Engineer: The target is a cyclic nucleotide-binding domain-containing protein from Bacteroidota.

Target sequence: MKNSNQQRLILIERVLLLKEVSIFSETPESILGEIAHLMEEQTVDPNINIVTEGEIGNCMYIIFQGHVRVHKGNQTLAILKEKNYFGELSLLDTETRSATVTSQSECILYKINQEPFFDLIDFRPEVLKAVMQNLSKRLRDANYKIFELSQKTF

Starting minibinder: NYEEIERIIDGFDRQADELVENIRRVLRQSPGELTEEQRRVNREFTKLLLRGLVELLHSLQEEVRELERRRRRHRRR

Modelled complex:
């Protein structure tokens, strides 16, 4: 029954949610609309492993409601909540999950699957260009921050 | 090190631009669809490029966090 549920967010609201994801934050709205269209809403009960360490991942998730625990065994690495996301590396490449992500509350997630995402890039290389430009900007910002912090250490 | 990392980022930018332009060129020649082989090759190269960028970003962000921790320990409160 969960897969037949009504969607909580209309397209424009999904675009606004995508703007909170760092790899999409500088992406033009027309491109975000195309990404938003392929997103899937998923409701998850509390205490469910959404992704499991060591399994091959092929999707990312954006948290619309609720919170999740990122962990390796009993070691908690982070608590992620609304507007956070996880699994972005698995969207871009087919690597194993580096940690387990377990719901701590009822969660409403928006899922982006790798295959539809790369299908979009095949016809809209501007999606790839926008992602690459965002990553380059973030790299240069981080590099400059390192430079700035290192100057103060004399 | 700053200039060296900038040159690495420039290299990624150039490779990204080449990849995007290659896809655009194929689409102009064969509107509406890439062949399965072209899709496979493009995805492999795209994944390698994106993995490199993301891994570098995570490395730089961790260095920023470490340097910020060191500065907090040096500042008097």
């Amino acid at each position: 029954m969960k897969n037949s549920n009504q969607q909580r967010l209309i397209l424009i609201e999904r675009v606004l949610l995508l703007k909170e994801v760092s790899i999409f934050s500088e992406t033009p709205e027309s491109i975000l609309g195309e990404i938003a269209h392929l997103m899937e809403e998923q409701t998850v009960d509390p205490n469910i492993n959404i992704v499991t360490e060591g399994e091959i991942g092929n999707c990312m998730y954006i948290i619309f409601q609720g919170h999740v625990r990122v962990h390796k065994g009993n070691q908690t690495l982070a608590i992620l909540k609304e507007k956070n996301y996880f699994g972005e590396l698995s969207l871009l490449d087919t690597e194993t999950r580096s940690a387990t992500v377990t719901s701590q509350s009822e969660c409403i997630l928006y899922k982006i699957n790798q295959e539809p995402f790369f299908d979009l890039i095949d016809f809209r290389p501007e999606v790839l260009k926008a992602v690459m430009q965002n990553l380059s900007k973030r790299l240069r910002d981080a590099n400059y921050k390192i430079f700035e912090l290192s100057q103060k250490t004399f | 090190n700053y200039e060296e990392i900038e040159r690495i980022i420039d290299g990624f930018d150039r490779q990204a631009d080449e990849l995007v332009e290659n896809i655009r060129r194929v689409l102009r020649q064969s509107p509406g669809e890439l062949t399965e082989e072209q899709r496979r090759v493009n995805r492999e190269f795209t994944k390698l490029l994106l993995r490199g960028l993301v891994e570098l970003l995570h490395s730089l962000q961790e260095e920023v966090r470490e340097l910020e921790r060191r500065r907090r320990r040096h500042r008097r409160r």

Analyst: All structures and binding effects discussed here are computed predictions, not measurements.

Engineer: Should the binder replacement R51L be considered a gain-of-binding mutant?

Analyst: No, its predicted effect is neutral. In binder helix 2, R51 forms salt bridges with target D93 and E95. Leucine gives up both but still rests against D93, which suggests those bridges bring little net benefit.

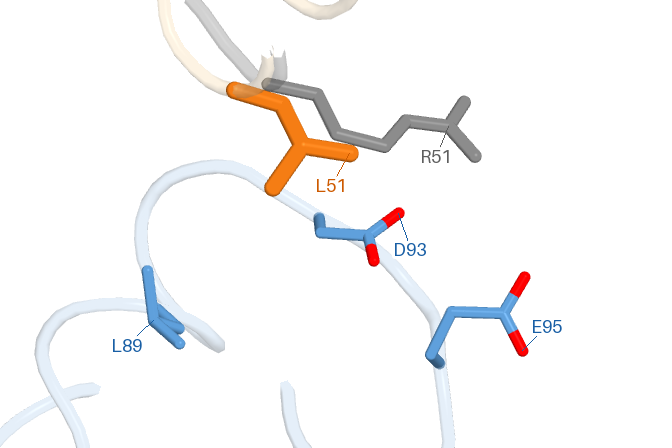
R51L beside target L89, D93 and E95, with the old side chain gray, the new one orange and target residues blue. Each close-up shows one of several predicted models, with close polar atoms joined by dashes; the text goes by what most predictions agree on, which may be fewer bonds.

Engineer: How does binding shift, if at all, with R51S?

Analyst: It shifts upward in the prediction. Serine trades the two salt bridges for a hydrogen bond to target D93. Since leucine also removes the arginine without helping, the benefit probably comes from placing a small polar group by this acidic loop. The R51S mutant becomes the parent sequence, the basis for further replacements and comparisons.

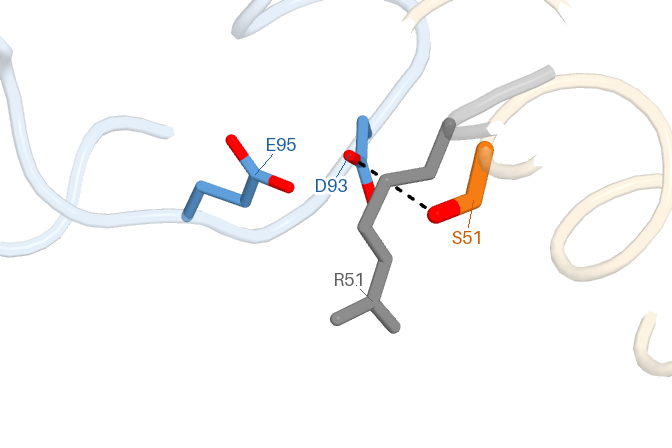
R51S beside target D93 and E95.

Engineer: Tell me whether K47R gains or loses affinity.

Analyst: Neither; predicted affinity is about the same. In helix 2, both side chains pair with target E115 and lie against F118. Arginine adds a hydrogen bond to target Q114 without evident benefit, so K47 stays.

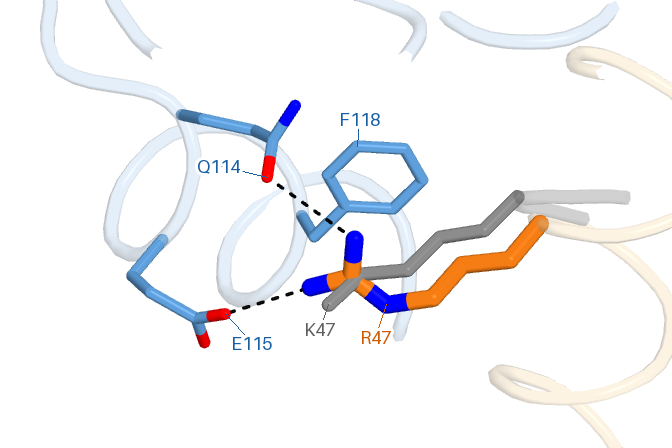
K47R with target Q114, E115 and F118.

Engineer: Is it true, as my colleague thinks, that I9W binds more poorly than the parent sequence?

Analyst: Yes, it is predicted to bind far more poorly. I9, in helix 1, sits against target L139 and R140. Tryptophan keeps both contacts and also reaches S136, but its large ring may fit badly where the helices lie close together.

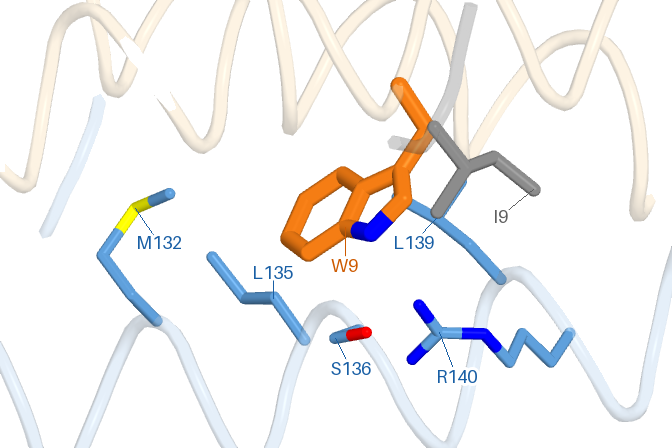
I9W among target M132, L135, S136, L139 and R140.

Engineer: Does A16Y count as a gain-of-binding mutant?

Analyst: No, it loses predicted binding. A16, further along helix 1, touches target M132, and tyrosine extends to Q133 as well. Meanwhile binder L50 loses contact with target L128, so the extra bulk may disturb packing nearby.

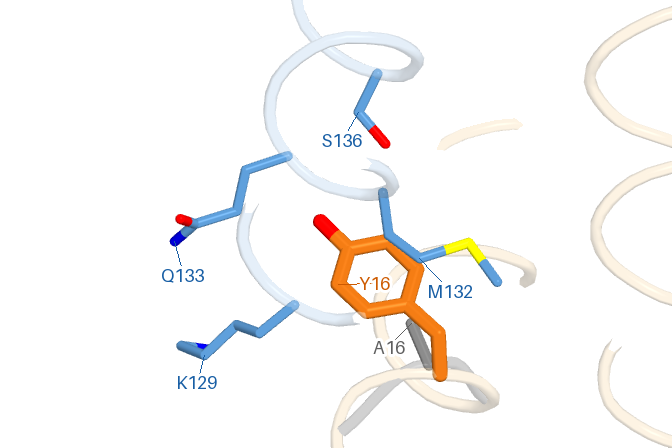
A16Y facing target K129, M132, Q133 and S136.

Engineer: Could you tell me how binding shifts with L60F?

Analyst: Modelled binding shifts downward. L60, in helix 2, nestles against target L139, A142 and I146. Phenylalanine keeps these and adds N143, while the distant binder L27 parts from target P125. The rigid ring may alter how the binder sits, though the contacts give no firm cause.

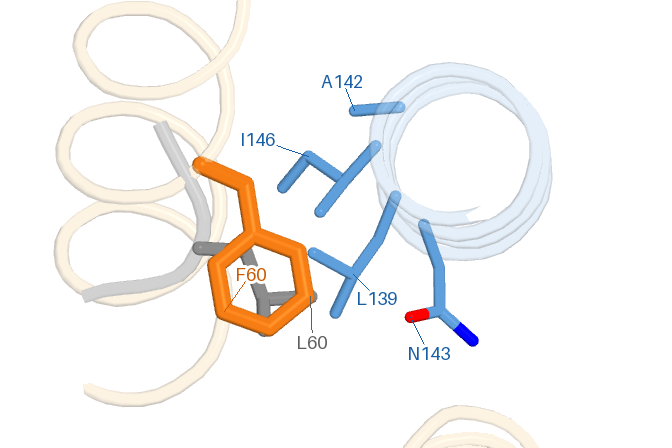
L60F with target L139, A142, N143 and I146.

Engineer: Does L53V gain or lose affinity for the target?

Analyst: It gains predicted affinity. At this helix 2 position, valine meets target M132 and L135 just as leucine does, while binder L19 and L49 lose their contacts with target L128 and M132, respectively. That doesn't explain the gain, although a smaller nonpolar group might fit more comfortably. The parent sequence now carries R51S+L53V.

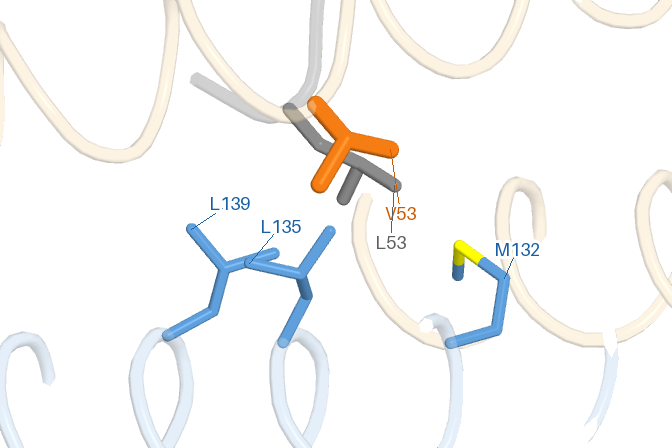
L53V beside target M132, L135 and L139.

Engineer: My colleague expects L50N to bind more poorly than this parent sequence. Do you agree?

Analyst: Yes, computed binding is far weaker. L50, in helix 2, fills a hydrophobic patch formed by target L92, F118 and L128. In the mutant's pose, asparagine only grazes target D93 and T94, and binder R43 loses its contacts with target E115 and F118. A polar amide is probably a poor match for that greasy patch.

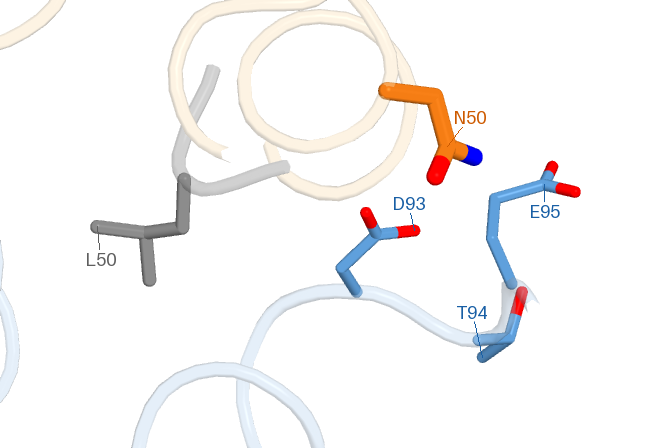
L50N near target D93, T94 and E95, with the old binder overlaid on the new pose.

Engineer: Should E68Q be considered a gain-of-binding mutant?

Analyst: No, it is predicted to be neutral. Both glutamate and glutamine, late in helix 2, merely brush target K145 and L149, so the charge seems to matter little.

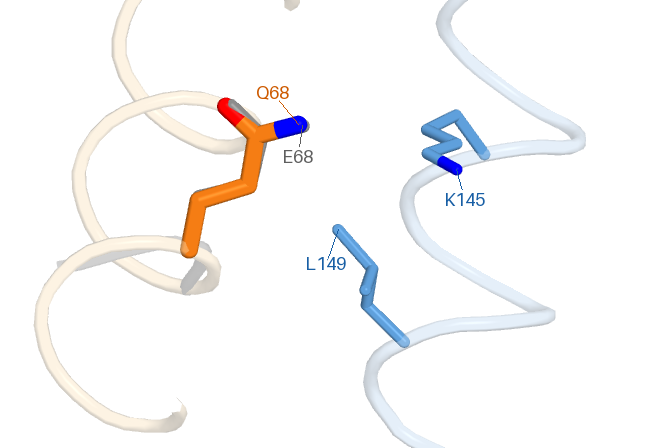
E68Q near target K145 and L149.

Engineer: Which way does binding move, if at all, with V64Y?

Analyst: It doesn't move appreciably in the prediction. V64, in helix 2, contacts target K145 and I146, and tyrosine adds L149. There appears to be room for a ring, but no reward for it.

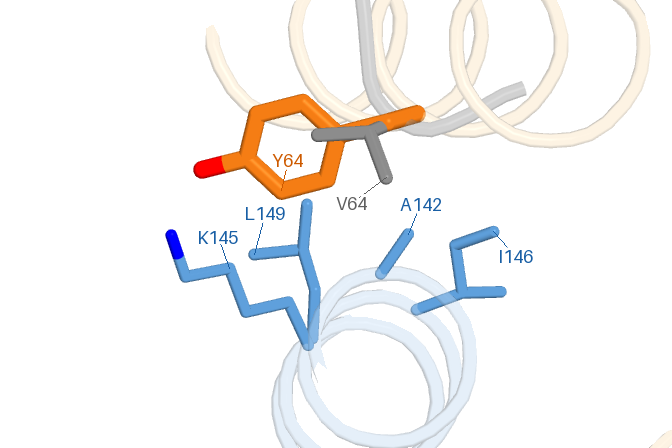
V64Y with target A142, K145, I146 and L149.

Engineer: Tell me whether E68Y gains or loses affinity.

Analyst: Neither; expected affinity is essentially unchanged. Tyrosine turns glutamate's glancing contacts into a hydrogen bond with target K145 and packing against L149. As glutamine is also neutral, this position is probably too peripheral to contribute much.

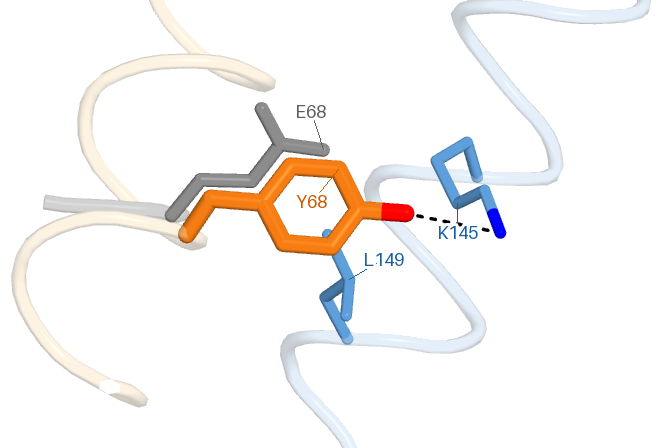
E68Y beside target K145 and L149.

Engineer: Is my colleague right that L57P binds more poorly than the parent sequence?

Analyst: Yes, far more poorly by prediction. L57 lies against target L89, R138 and L139, whereas the mutant cannot be placed on the target with confidence. Proline lacks a backbone amide hydrogen and likely disrupts the middle of helix 2.

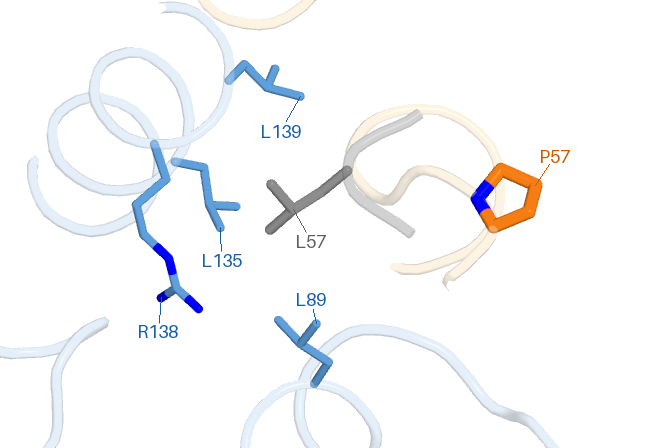
L57P overlaid on the earlier design's pose, with target L89, L135, R138 and L139.

Engineer: Is V54F a gain-of-binding mutant?

Analyst: No, it shows a large predicted loss. V54, in helix 2, touches target L89, L92 and D93. Phenylalanine keeps the two leucines and reaches the target's I23, E88 and L135, while binder K47 loses its salt bridge to target E115. Accommodating the ring may strain the surrounding interface.

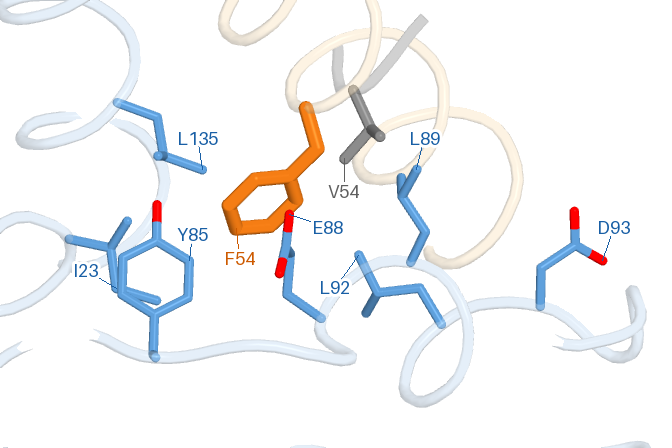
V54F among target I23, Y85, E88, L89, L92, D93 and L135.

Engineer: How does binding shift, if at all, with D13E?

Analyst: Predicted binding holds about level. Either acid at this helix 1 position hydrogen-bonds to target S136 and pairs with R140. The longer glutamate also leans on S136, but the shared polar contacts probably make the two interchangeable.

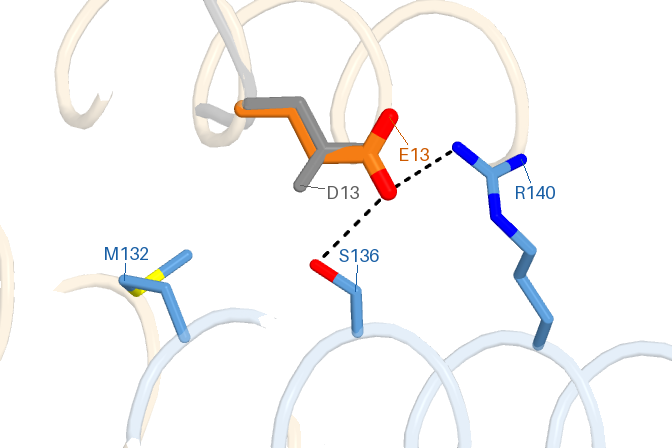
D13E facing target M132, S136 and R140.

Engineer: Does L57V gain or lose affinity?

Analyst: Neither; modelled affinity is comparable. Valine retains target L139 but no longer reaches L89 or R138. Those two contacts seem dispensable, which supports blaming the proline result mainly on the backbone.

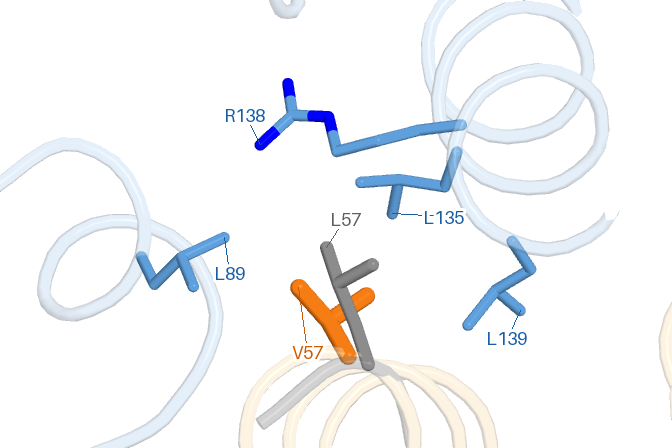
L57V with target L89, L135, R138 and L139.

Engineer: My colleague thinks L67A binds more poorly than the parent sequence. What is your opinion?

Analyst: Predicted binding is comparable. L67, toward the end of helix 2, touches target I146 and L149, and alanine keeps only L149. Packing at this edge apparently adds little.

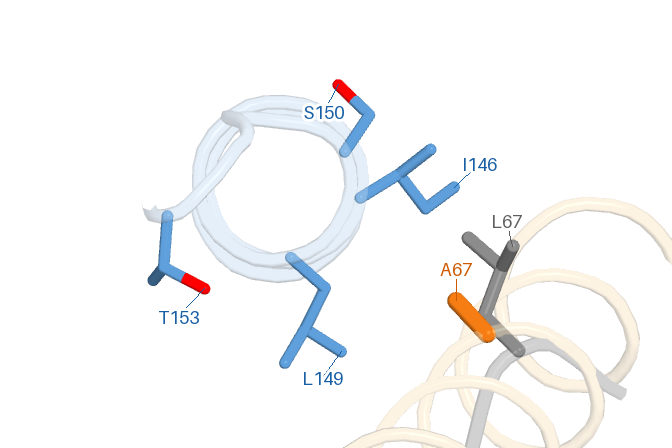
L67A near target I146, L149, S150 and T153.

Engineer: Should D10S be considered a gain-of-binding mutant?

Analyst: No, the computed effect is neutral. In helix 1, D10's salt bridge to target R140 becomes a hydrogen bond, and binder E6 loses its hydrogen bond to target N143. Binder E6 and D13 still pair with that arginine, which may cushion the change.

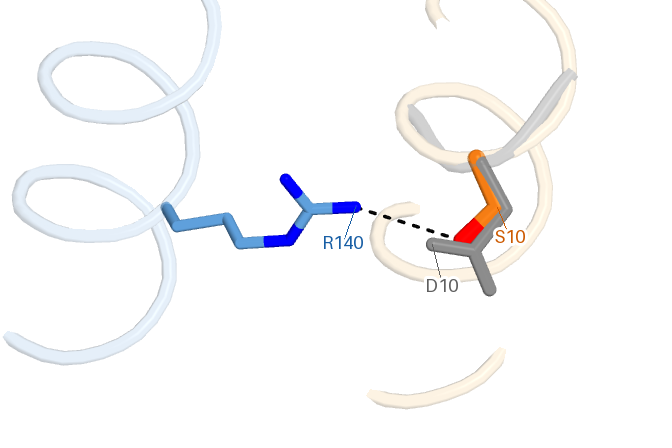
D10S beside target R140.

Engineer: Can you tell me whether binding shifts with V64I?

Analyst: It doesn't shift noticeably in the prediction. Isoleucine keeps valine's contacts with target K145 and I146 and adds A142. As with tyrosine, covering more surface here brings no clear advantage, so V64 stays.

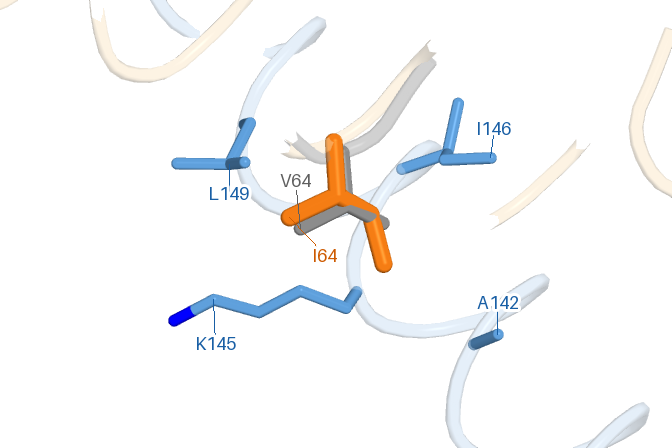
V64I with target A142, K145, I146 and L149.

Engineer: Which design comes out best overall?

Analyst: R51S+L53V, which is predicted to bind far better than the starting design and has a confidently modelled interface.

Final sequence: NYEEIERIIDGFDRQADELVENIRRVLRQSPGELTEEQRRVNREFTKLLLSGVVELLHSLQEEVRELERRRRRHRRR

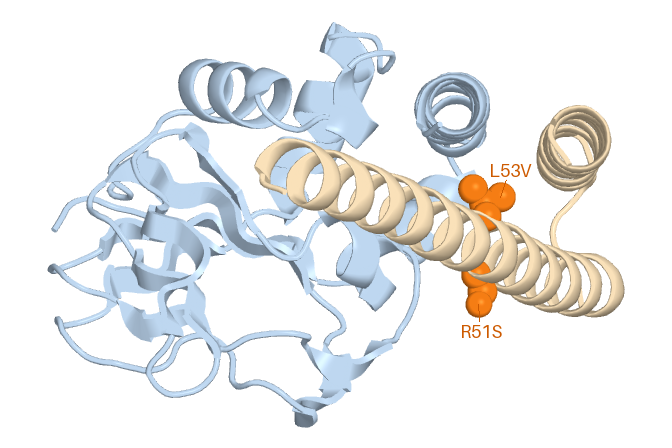
The final complex, with the target pale blue, the binder pale orange and the R51S and L53V side chains as orange spheres.

Engineer: What does this target want from a binder?

Analyst: The predictions favor a closely fitted hydrophobic stripe on an unbroken helix 2. Binder L50, V53, V54, L57 and L60 cover a surface that includes target L89, L92, F118, L128, M132, L135, L139 and I146. Modest aliphatic side chains suit this stripe, with valine preferred to leucine at 53 and tolerated at 57. On helix 1, I9 and A16 fare better than the aromatic replacements tried.

Around that core, the predictions favor serine at binder position 51, next to target D93. Binder E6, D10 and D13 face target R140, while binder R43 and K47 meet the acidic patch around target E115. Replacements that preserve a polar contact are tolerated at 10, 13 and 47, and those tried at 64, 67 and 68 make little difference.

For predicted binding, avoid aromatic bulk at binder positions 9, 16, 54 and 60, a polar side chain such as asparagine at 50, and proline at 57.